The target is a DUF952 domain-containing protein from Chloroflexota, and the binder is a minibinder of 67 residues. All effects on binding described here come from a structure prediction model, as do the structures themselves; none was measured in a laboratory.

Target sequence: MSDLTFHLVAAEYYRDADRSAPYVPAAFTADGFIHCTDGAGNVAEVANRHYRDDHRMYVVLVIDKARVEPRIVYEDPGRIYPHIYGALNRDAIVDLRPLLRAADGSFLPLVGEPTAG

Starting design: QELTEDQLEKLAKEFNKKYPGKGFDYEEFRKFAEENGLSLPEAAAFILYLVFGDDPEEAALALRAMQ

A model of the two together, with the target as the first chain:
């Protein structure tokens, strides 16, 4: 079984990124790492905490930690939010799932089980 | 039932005709999906197709996610 982590990104941003280069999120220059969340069940809570007021469509990158080339570091005491210290090699992204929202704009739980490619 | 690629293409053309803006506002998507009676899995496939459908590799990911 693959050891997965999950990254939230606006669908437009991911679509428009240069696919010939490793993936970096918009905040990468400021943060120095990529924010991820372990556990598919934790994704909606993170989305609601940070992105509820951003009306863009959001997707989740499903990342196989074993394929990630940069260092993965857990800096939180619960060890739920790994940080990827470098641009993400795209072959570590094994699935792409949308996040749907309720009528009040809140994000719904991730639909279905993500697949490892 | 899963949406076919032809059905997704038709829905996307109808959506883009109704909402010809540059970016995707989720509320416009939600209203359109509701009006067309899409289930949650159908809406998930459609949103991915709507955003990524012009790119064959990304469109294939969207369709695979709904298998």
């Amino acid at each position: 079984m693959s050891d997965l982590t999950f990254h939230l990104v606006a669908a437009e941003y991911y679509r428009d990124a240069d696919r010939s280069a490793p993936y970096v999120p918009a905040a990468f220059t400021a943060d120095g790492f990529i924010h991820c969340t372990d556990g598919a069940g934790n994704v909606a809570e993170v989305a609601n905490r940070h992105y509820r007021d951003d009306h863009r469509m959001y997707v989740v990158l499903v990342i196989d930690k074993a394929r990630v080339e940069p260092r993965i570091v857990y800096e939180d005491p619960g060890r739920i939010y790994p940080h990827i210290y470098g641009a993400l090699n795209r072959d570590a992204i094994v699935d792409l799932r949308p996040l749907l929202r309720a009528a009040d704009g809140s994000f719904l739980p991730l639909v279905g089980e993500p697949t490892a490619g | 039932q899963e949406l076919t690629e032809d059905q997704l293409e038709k829905l996307a053309k109808e959506f883009n005709k109704k909402y010809p803006g540059k970016g995707f506002d989720y509320e416009e998507f939600r209203k359109f999906a509701e009006e067309n009676g899409l289930s949650l899995p159908e809406a998930a496939a459609f949103i991915l197709y709507l955003v990524f459908g012009d790119d064959p590799e990304e469109a294939a990911l969207a369709l695979r996610a709904m298998q």

The starting design sits on the target mainly through a loop and two helices. In the loop, Phe24 lies against the target's Glu12, Arg15 and Met57, and its backbone hydrogen-bonds to Glu12. On helix 2, Tyr26 covers the target's Met57, Leu100 and Arg101, pairs backbone to backbone with His55, and hydrogen-bonds through its side chain to the backbone of Arg101. Phe29 and Arg30 add contacts to Met57 and Ala103. Helix 3 supplies a largely apolar face, in which Leu40, Ala44, Ile47, Leu48, Val51 and Phe52 meet target residues that include Leu96, Pro98 and Leu100. At the far edge, the binder's acidic Asp55, Glu57 and Glu58 form salt bridges with the target's Arg19, while Arg64 pairs with Asp95.

## Step 1: glycine 53 to proline

Gly53 closes helix 3 of the binder, just after Phe52, and has no steady contact with the target. With proline here, predicted affinity decreases, and the parent is kept. Pro53 makes no steady contact either, but the nearby Val51 loses its hold on the target's Arg15. Proline is much more rigid than glycine, so a small shift at the end of the helix is a plausible cause.

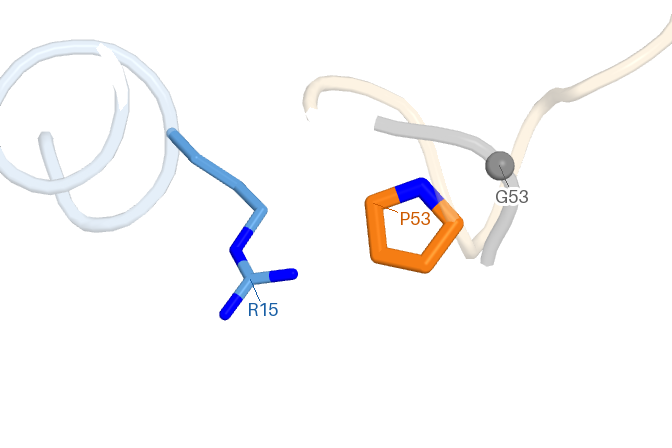
Glycine 53 to proline, with the old side chain in gray, the new one in orange and the target's Arg15 in blue. In every panel, a dashed line is a polar contact in that particular model; the text goes by what most predictions agree on, which may be fewer bonds.

## Step 2: tyrosine 26 to leucine

Tyr26, on helix 2, rests on the target's Met57, Leu100 and Arg101 and bonds to the backbone of both His55 and Arg101. The substitution to leucine keeps an apolar side chain but removes the ring and the hydroxyl. Predicted affinity drops sharply, and the parent stands. The model no longer settles on a placement for the binder, so no new contacts can be read. Leucine's side chain cannot hydrogen-bond to Arg101, which probably accounts for part of the loss.

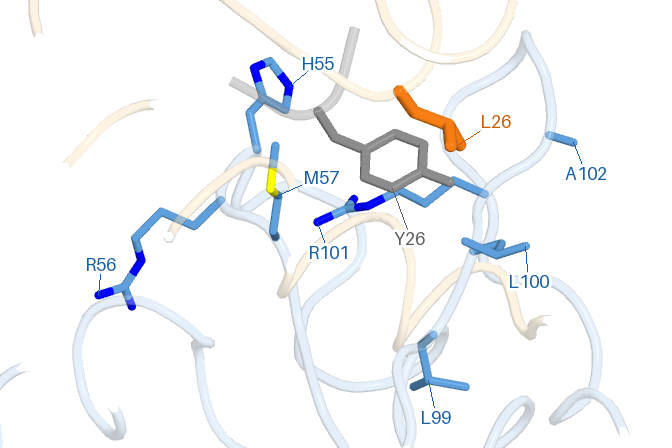
Tyrosine 26 to leucine, laid onto the earlier design's pose, with the target's His55, Arg56, Met57, Leu99, Leu100, Arg101 and Ala102.

## Step 3: phenylalanine 24 to lysine

Phe24 sits in the binder's loop before helix 2, against the target's Glu12, Arg15 and Met57, with a backbone hydrogen bond to Glu12. Lysine replaces its aromatic ring with a flexible, positively charged chain. The result is a large decrease in predicted affinity, and the substitution is not carried forward. Again the binder has no reliable modelled position. A likely reason is that lysine gives up the aromatic surface that met Met57.

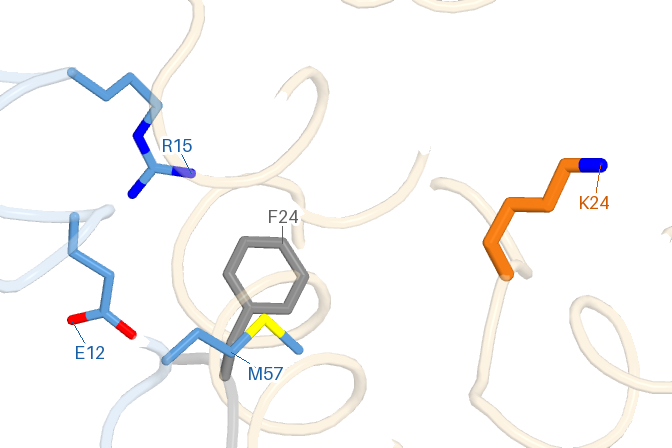
Phenylalanine 24 to lysine, laid onto the earlier design's pose, with the target's Glu12, Arg15 and Met57.

## Step 4: alanine 44 to proline

Ala44 lies within helix 3, where its small side chain touches the target's Pro98. Proline is also compact and apolar, yet predicted affinity falls steeply and the parent remains in place. The model offers no dependable pose from which to read contacts. Proline lacks the backbone hydrogen that helices use for their internal bonding, so it may well disturb the helix that carries much of the interface.

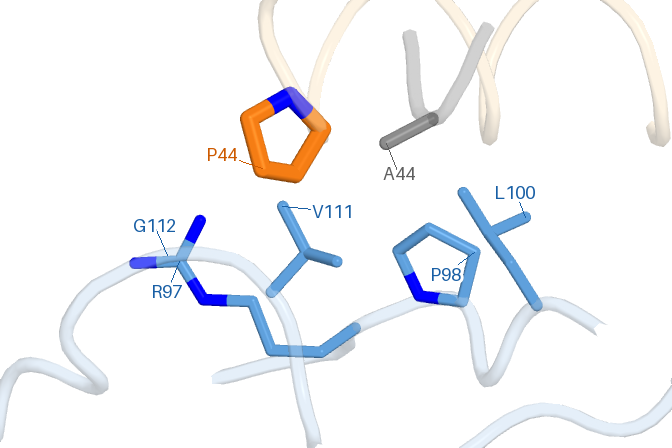
Alanine 44 to proline, with the target's Arg97, Pro98, Leu100, Val111 and Gly112.

## Step 5: phenylalanine 29 to methionine

Phe29, on helix 2, lies against the target's Met57. Methionine is also apolar, but flexible and without a ring. Predicted affinity decreases, so the parent does not change. Met29 still reaches Met57, while elsewhere Phe24 loses Met57 and Ile47 loses Pro98. In exchange, the backbone of Val51 bonds to Arg15, and Glu58 touches Tyr14. The flat aromatic ring probably suits Met57 better than methionine's looser chain.

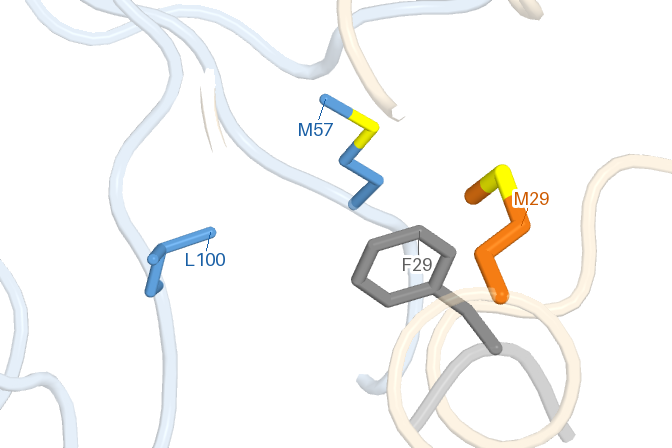
Phenylalanine 29 to methionine, with the target's Met57 and Leu100.

## Step 6: glutamate 57 to alanine

Glu57, on helix 4, is one of three acidic binder residues in salt bridges with the target's Arg19. Alanine removes its charge. Predicted affinity stays about the same, and the parent is retained. Ala57 has no steady contact with the target, though the backbone of Val51 gains a hydrogen bond to Arg15. Asp55 and Glu58 still face Arg19, which may be why the loss of one charge costs so little.

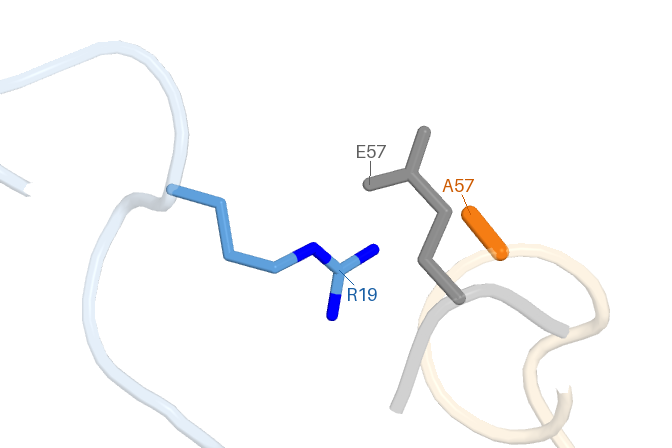
Glutamate 57 to alanine, with the target's Arg19.

## Step 7: phenylalanine 46 to leucine

Phe46 is on helix 3 but makes no steady contact with the target. The substitution exchanges one apolar side chain for a smaller one. No real change in predicted affinity follows, and the parent continues unaltered. Leu46 does not meet the target either, and no other contact shifts. A position away from the interface would be expected to tolerate such a conservative exchange.

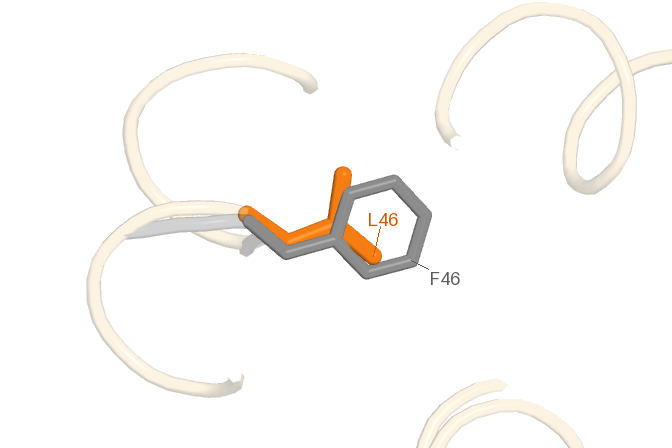
Phenylalanine 46 to leucine, where no target residue is close enough to be drawn.

## Step 8: leucine 48 to glutamine

Leu48, on helix 3, presses against the target's Leu96 and Pro98. Glutamine is of similar length but polar. Predicted affinity decreases, and the parent holds. Gln48 keeps Pro98 and gains a side-chain hydrogen bond to the backbone of Leu96, but no longer lies against Leu96 itself. Elsewhere, Arg30 loses Ala103, Lys22 comes near the like-charged Arg15, and the backbone of Leu50 bonds to Arg15. The new hydrogen bond apparently does not repay the cost of placing a polar group among apolar neighbors.

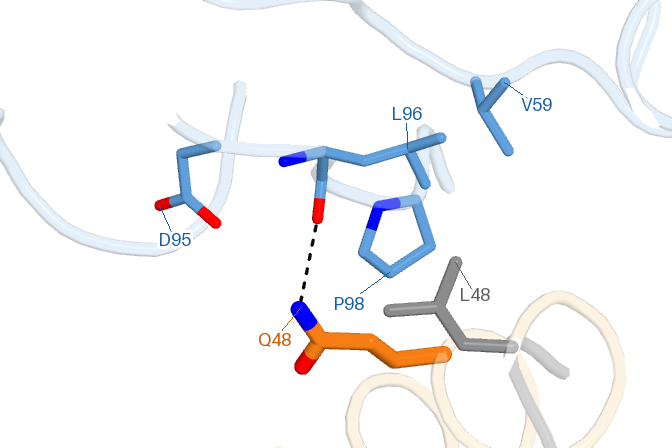
Leucine 48 to glutamine, with the target's Val59, Asp95, Leu96 and Pro98.

## Step 9: phenylalanine 24 to tyrosine

This step returns to the loop residue Phe24, with its contacts to the target's Glu12, Arg15 and Met57 and its backbone bond to Glu12. Tyrosine keeps the ring and adds a hydroxyl. Predicted affinity increases, and the design with Tyr24 becomes the new parent. The contacts do not explain the gain: Tyr24 is left with Met57 alone, while Asp55 now also lies against Arg19. One possibility is that the hydroxyl is more at ease than a bare ring near the charged Glu12 and Arg15.

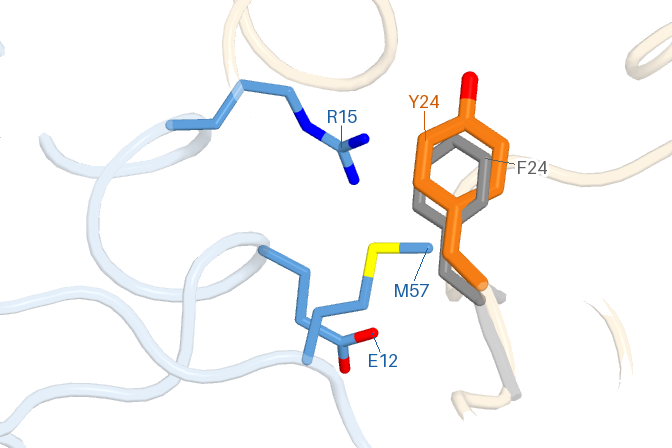
Phenylalanine 24 to tyrosine, with the target's Glu12, Arg15 and Met57.

## Step 10: leucine 48 to asparagine

In the new parent, Leu48 still covers the target's Leu96 and Pro98. Asparagine is polar, like glutamine, but shorter. Predicted affinity decreases, and the Tyr24 design remains the parent. Asn48 bonds to the backbone of Leu96 and keeps Pro98, as glutamine did. Around it, Tyr24 leaves Met57, and Tyr26 trades Leu100 and its Arg101 bond for His55 and Gly105, while Phe52 reaches Val59. Here too, a polar group seems poorly matched to an apolar patch.

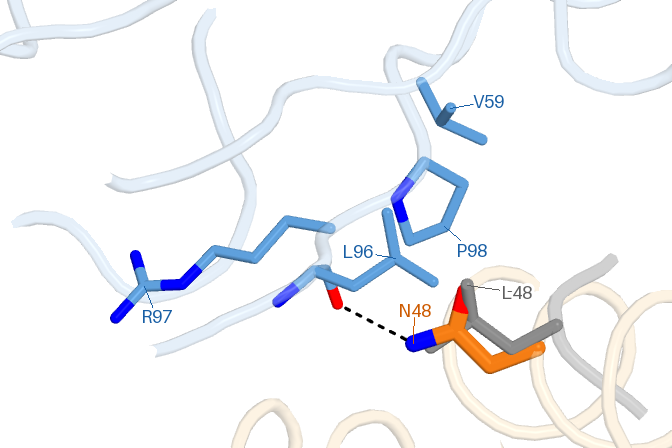
Leucine 48 to asparagine, with the target's Val59, Leu96, Arg97 and Pro98.

## Step 11: phenylalanine 52 to leucine

Phe52, near the end of helix 3, spans the target's Ala11, Tyr14, Arg15 and Leu96. Leucine is apolar but smaller. Predicted affinity decreases, leaving the parent as it was. Leu52 retains only Leu96. Tyr24 gains Ala11, Glu12 and a hydrogen bond to Arg15, but Arg30, Ala43 and Ala44 lose their contacts with Ala103, Leu100 and Pro98 respectively. Leucine is probably too small to fill the space the ring occupied.

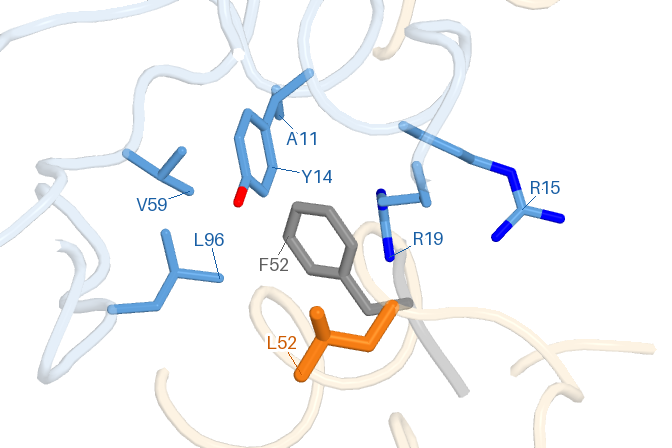
Phenylalanine 52 to leucine, with the target's Ala11, Tyr14, Arg15, Arg19, Val59 and Leu96.

## Step 12: alanine 44 to methionine

Ala44 again touches the target's Pro98 from helix 3, and methionine offers a much longer apolar chain. Predicted affinity decreases, and the parent is unchanged. This happens even though Met44 reaches Pro98, Leu100 and Val111. Tyr24 also gains a bond to Arg15, but Tyr26 gives up Met57, Leu100 and its Arg101 bond for His55 and Gly105. The added bulk may crowd a closely fitted spot, so that more contact at one residue does not mean a better fit overall.

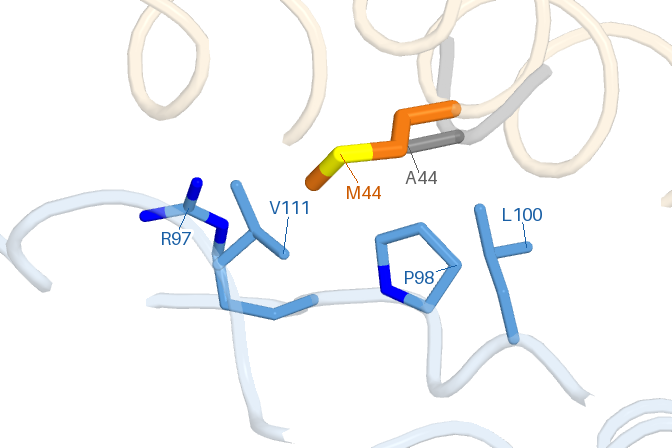
Alanine 44 to methionine, with the target's Arg97, Pro98, Leu100 and Val111.

## Step 13: lysine 22 to proline

In the parent, the loop residue Lys22 forms a backbone hydrogen bond to the target's Arg15. Proline removes the positive charge and stiffens the chain. Predicted affinity is essentially unchanged, and the parent carries on. Pro22 has no steady contact. Tyr26 loses Met57, Leu100 and its Arg101 bond but meets His55, while Tyr24 bonds to Arg15 and Asp25 to His55. These new bonds may offset the losses.

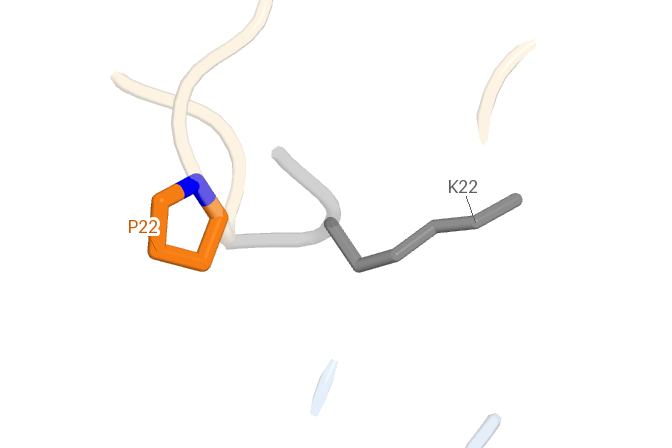
Lysine 22 to proline, with the old binder laid onto the new pose and no target residue close enough to be drawn.

## Step 14: leucine 61 to methionine

Leu61, on helix 4, lies against the target's Asp95 and Leu96. Methionine is similar in size and equally apolar. Predicted affinity barely moves, if at all, and the parent is kept. Met61 touches the same two residues, and nothing else shifts. The likeness of the two side chains probably explains the result.

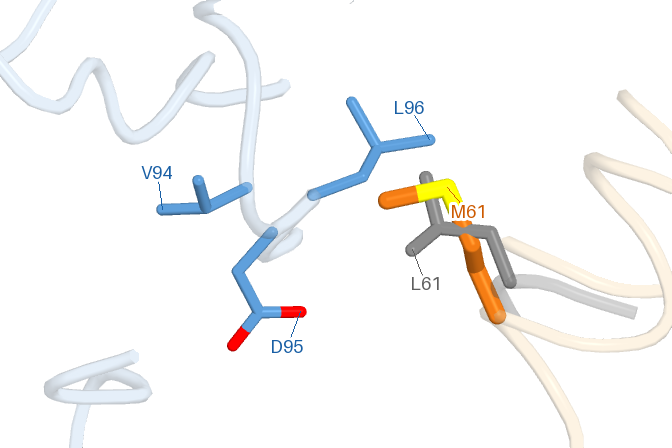
Leucine 61 to methionine, with the target's Val94, Asp95 and Leu96.

## Step 15: glycine 23 to glutamate

Gly23 precedes Tyr24 in the loop and only grazes the target's Glu12. The substitution brings in a long, negatively charged side chain. Predicted affinity increases, and the design with both Glu23 and Tyr24 is now the parent. Glu23 itself still only brushes Glu12, a residue of like charge, so its own contacts do not account for the gain. Tyr24 and Val51 now rest on Glu12, though Ile47 loses Met57. Replacing glycine may make the loop less flexible and help to hold Tyr24 in place.

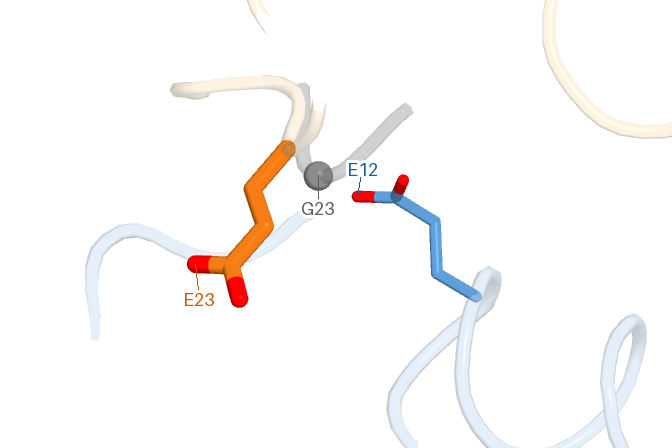
Glycine 23 to glutamate, with the target's Glu12.

## Step 16: methionine 66 to leucine

Met66 lies in the binder's C-terminal tail, without steady contact with the target. Leucine is another apolar residue of similar size. Predicted affinity remains level, and the parent stays. Leu66 finds no steady contact, and the rest of the interface is unaltered, as might be expected from a mild exchange away from the target.

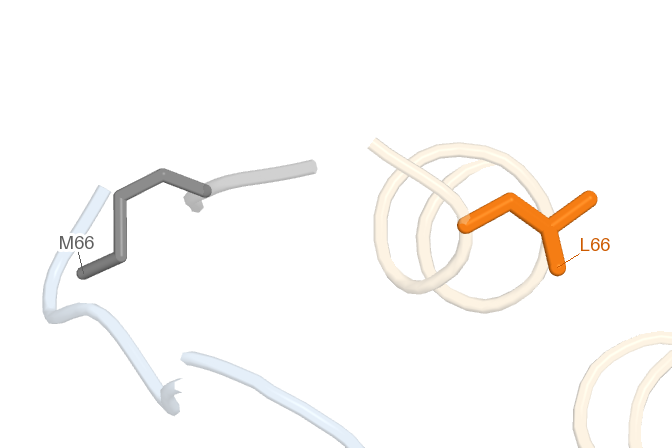
Methionine 66 to leucine, with the old binder laid onto the new pose and no target residue close enough to be drawn.

## Step 17: aspartate 25 to glycine

Asp25 sits between Tyr24 and Tyr26 and makes only passing contact with the target's His55 and Met57. Glycine removes its charged side chain. Predicted affinity decreases greatly, and the parent is retained. Gly25 grazes the same residues, but Tyr24 loses both its backbone bond and its packing to Glu12. Tyr26 moves from Met57 towards His55 and Gly105, and Lys22 nears the like-charged Arg15. Glycine's flexibility may loosen the loop that positions both tyrosines.

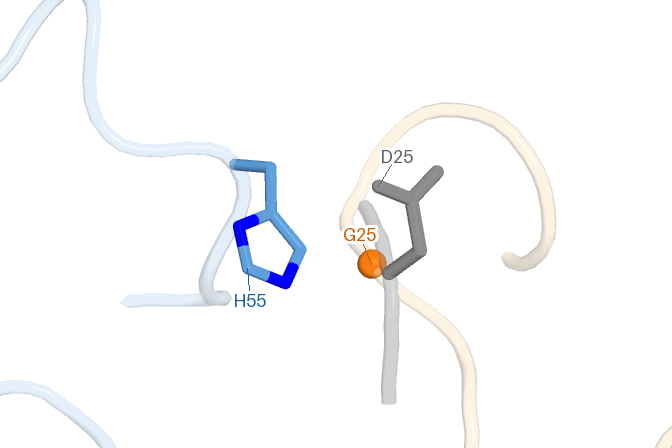
Aspartate 25 to glycine, with the target's His55.

## The final design

The best design carries two substitutions, phenylalanine 24 to tyrosine and glycine 23 to glutamate. Its predicted affinity is far higher than that of the starting design, and its modelled interface is confident.

Final design: QELTEDQLEKLAKEFNKKYPGKEYDYEEFRKFAEENGLSLPEAAAFILYLVFGDDPEEAALALRAMQ

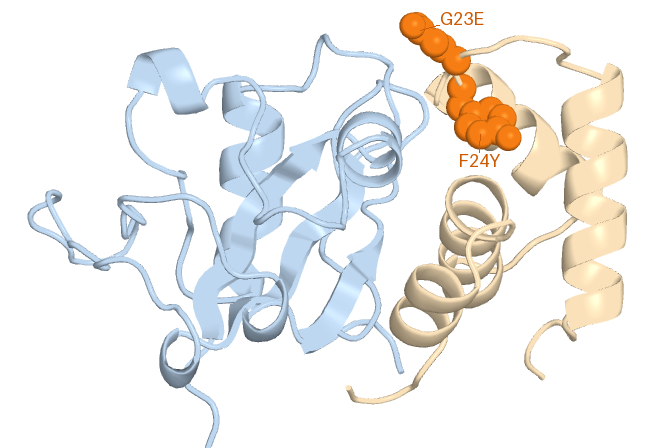
The whole final complex, with the target in pale blue, the binder in pale orange and the side chains that differ from the start as orange spheres.

## What this target wants from a binder

The predictions favor an aromatic, partly polar loop beside an apolar helix. At position 24, near the target's Glu12, Arg15 and Met57, tyrosine is preferred to phenylalanine, and lysine is strongly disfavored. Position 26 calls for tyrosine, which combines a ring over Met57 and Leu100 with a hydrogen bond to the backbone of Arg101; leucine does not replace it.

The loop matters even where it hardly touches the target. Glutamate is favored over glycine at 23 and aspartate over glycine at 25, which hints that a less flexible loop helps, although charge changes in both cases. Position 22 tolerates proline.

Along helices 2 and 3, phenylalanine is favored at 29 against Met57 and at 52 across Ala11, Tyr14, Arg15 and Leu96. Position 48 needs apolar leucine against Leu96 and Pro98, since both polar replacements lower predicted affinity despite a new hydrogen bond. Position 44 should stay small: methionine costs predicted affinity, and proline costs far more. Proline is also unfavorable at 53.

Around the target's Arg19, acidic residues are a sensible match, but Glu57 appears dispensable while Asp55 and Glu58 remain; neither of those two was varied. Conservative apolar exchanges at 46, 61 and 66 make little predicted difference. Finally, counting contacts is a poor guide here: Met44 gains several and is still disfavored, while Glu23 gains none of its own and is favored.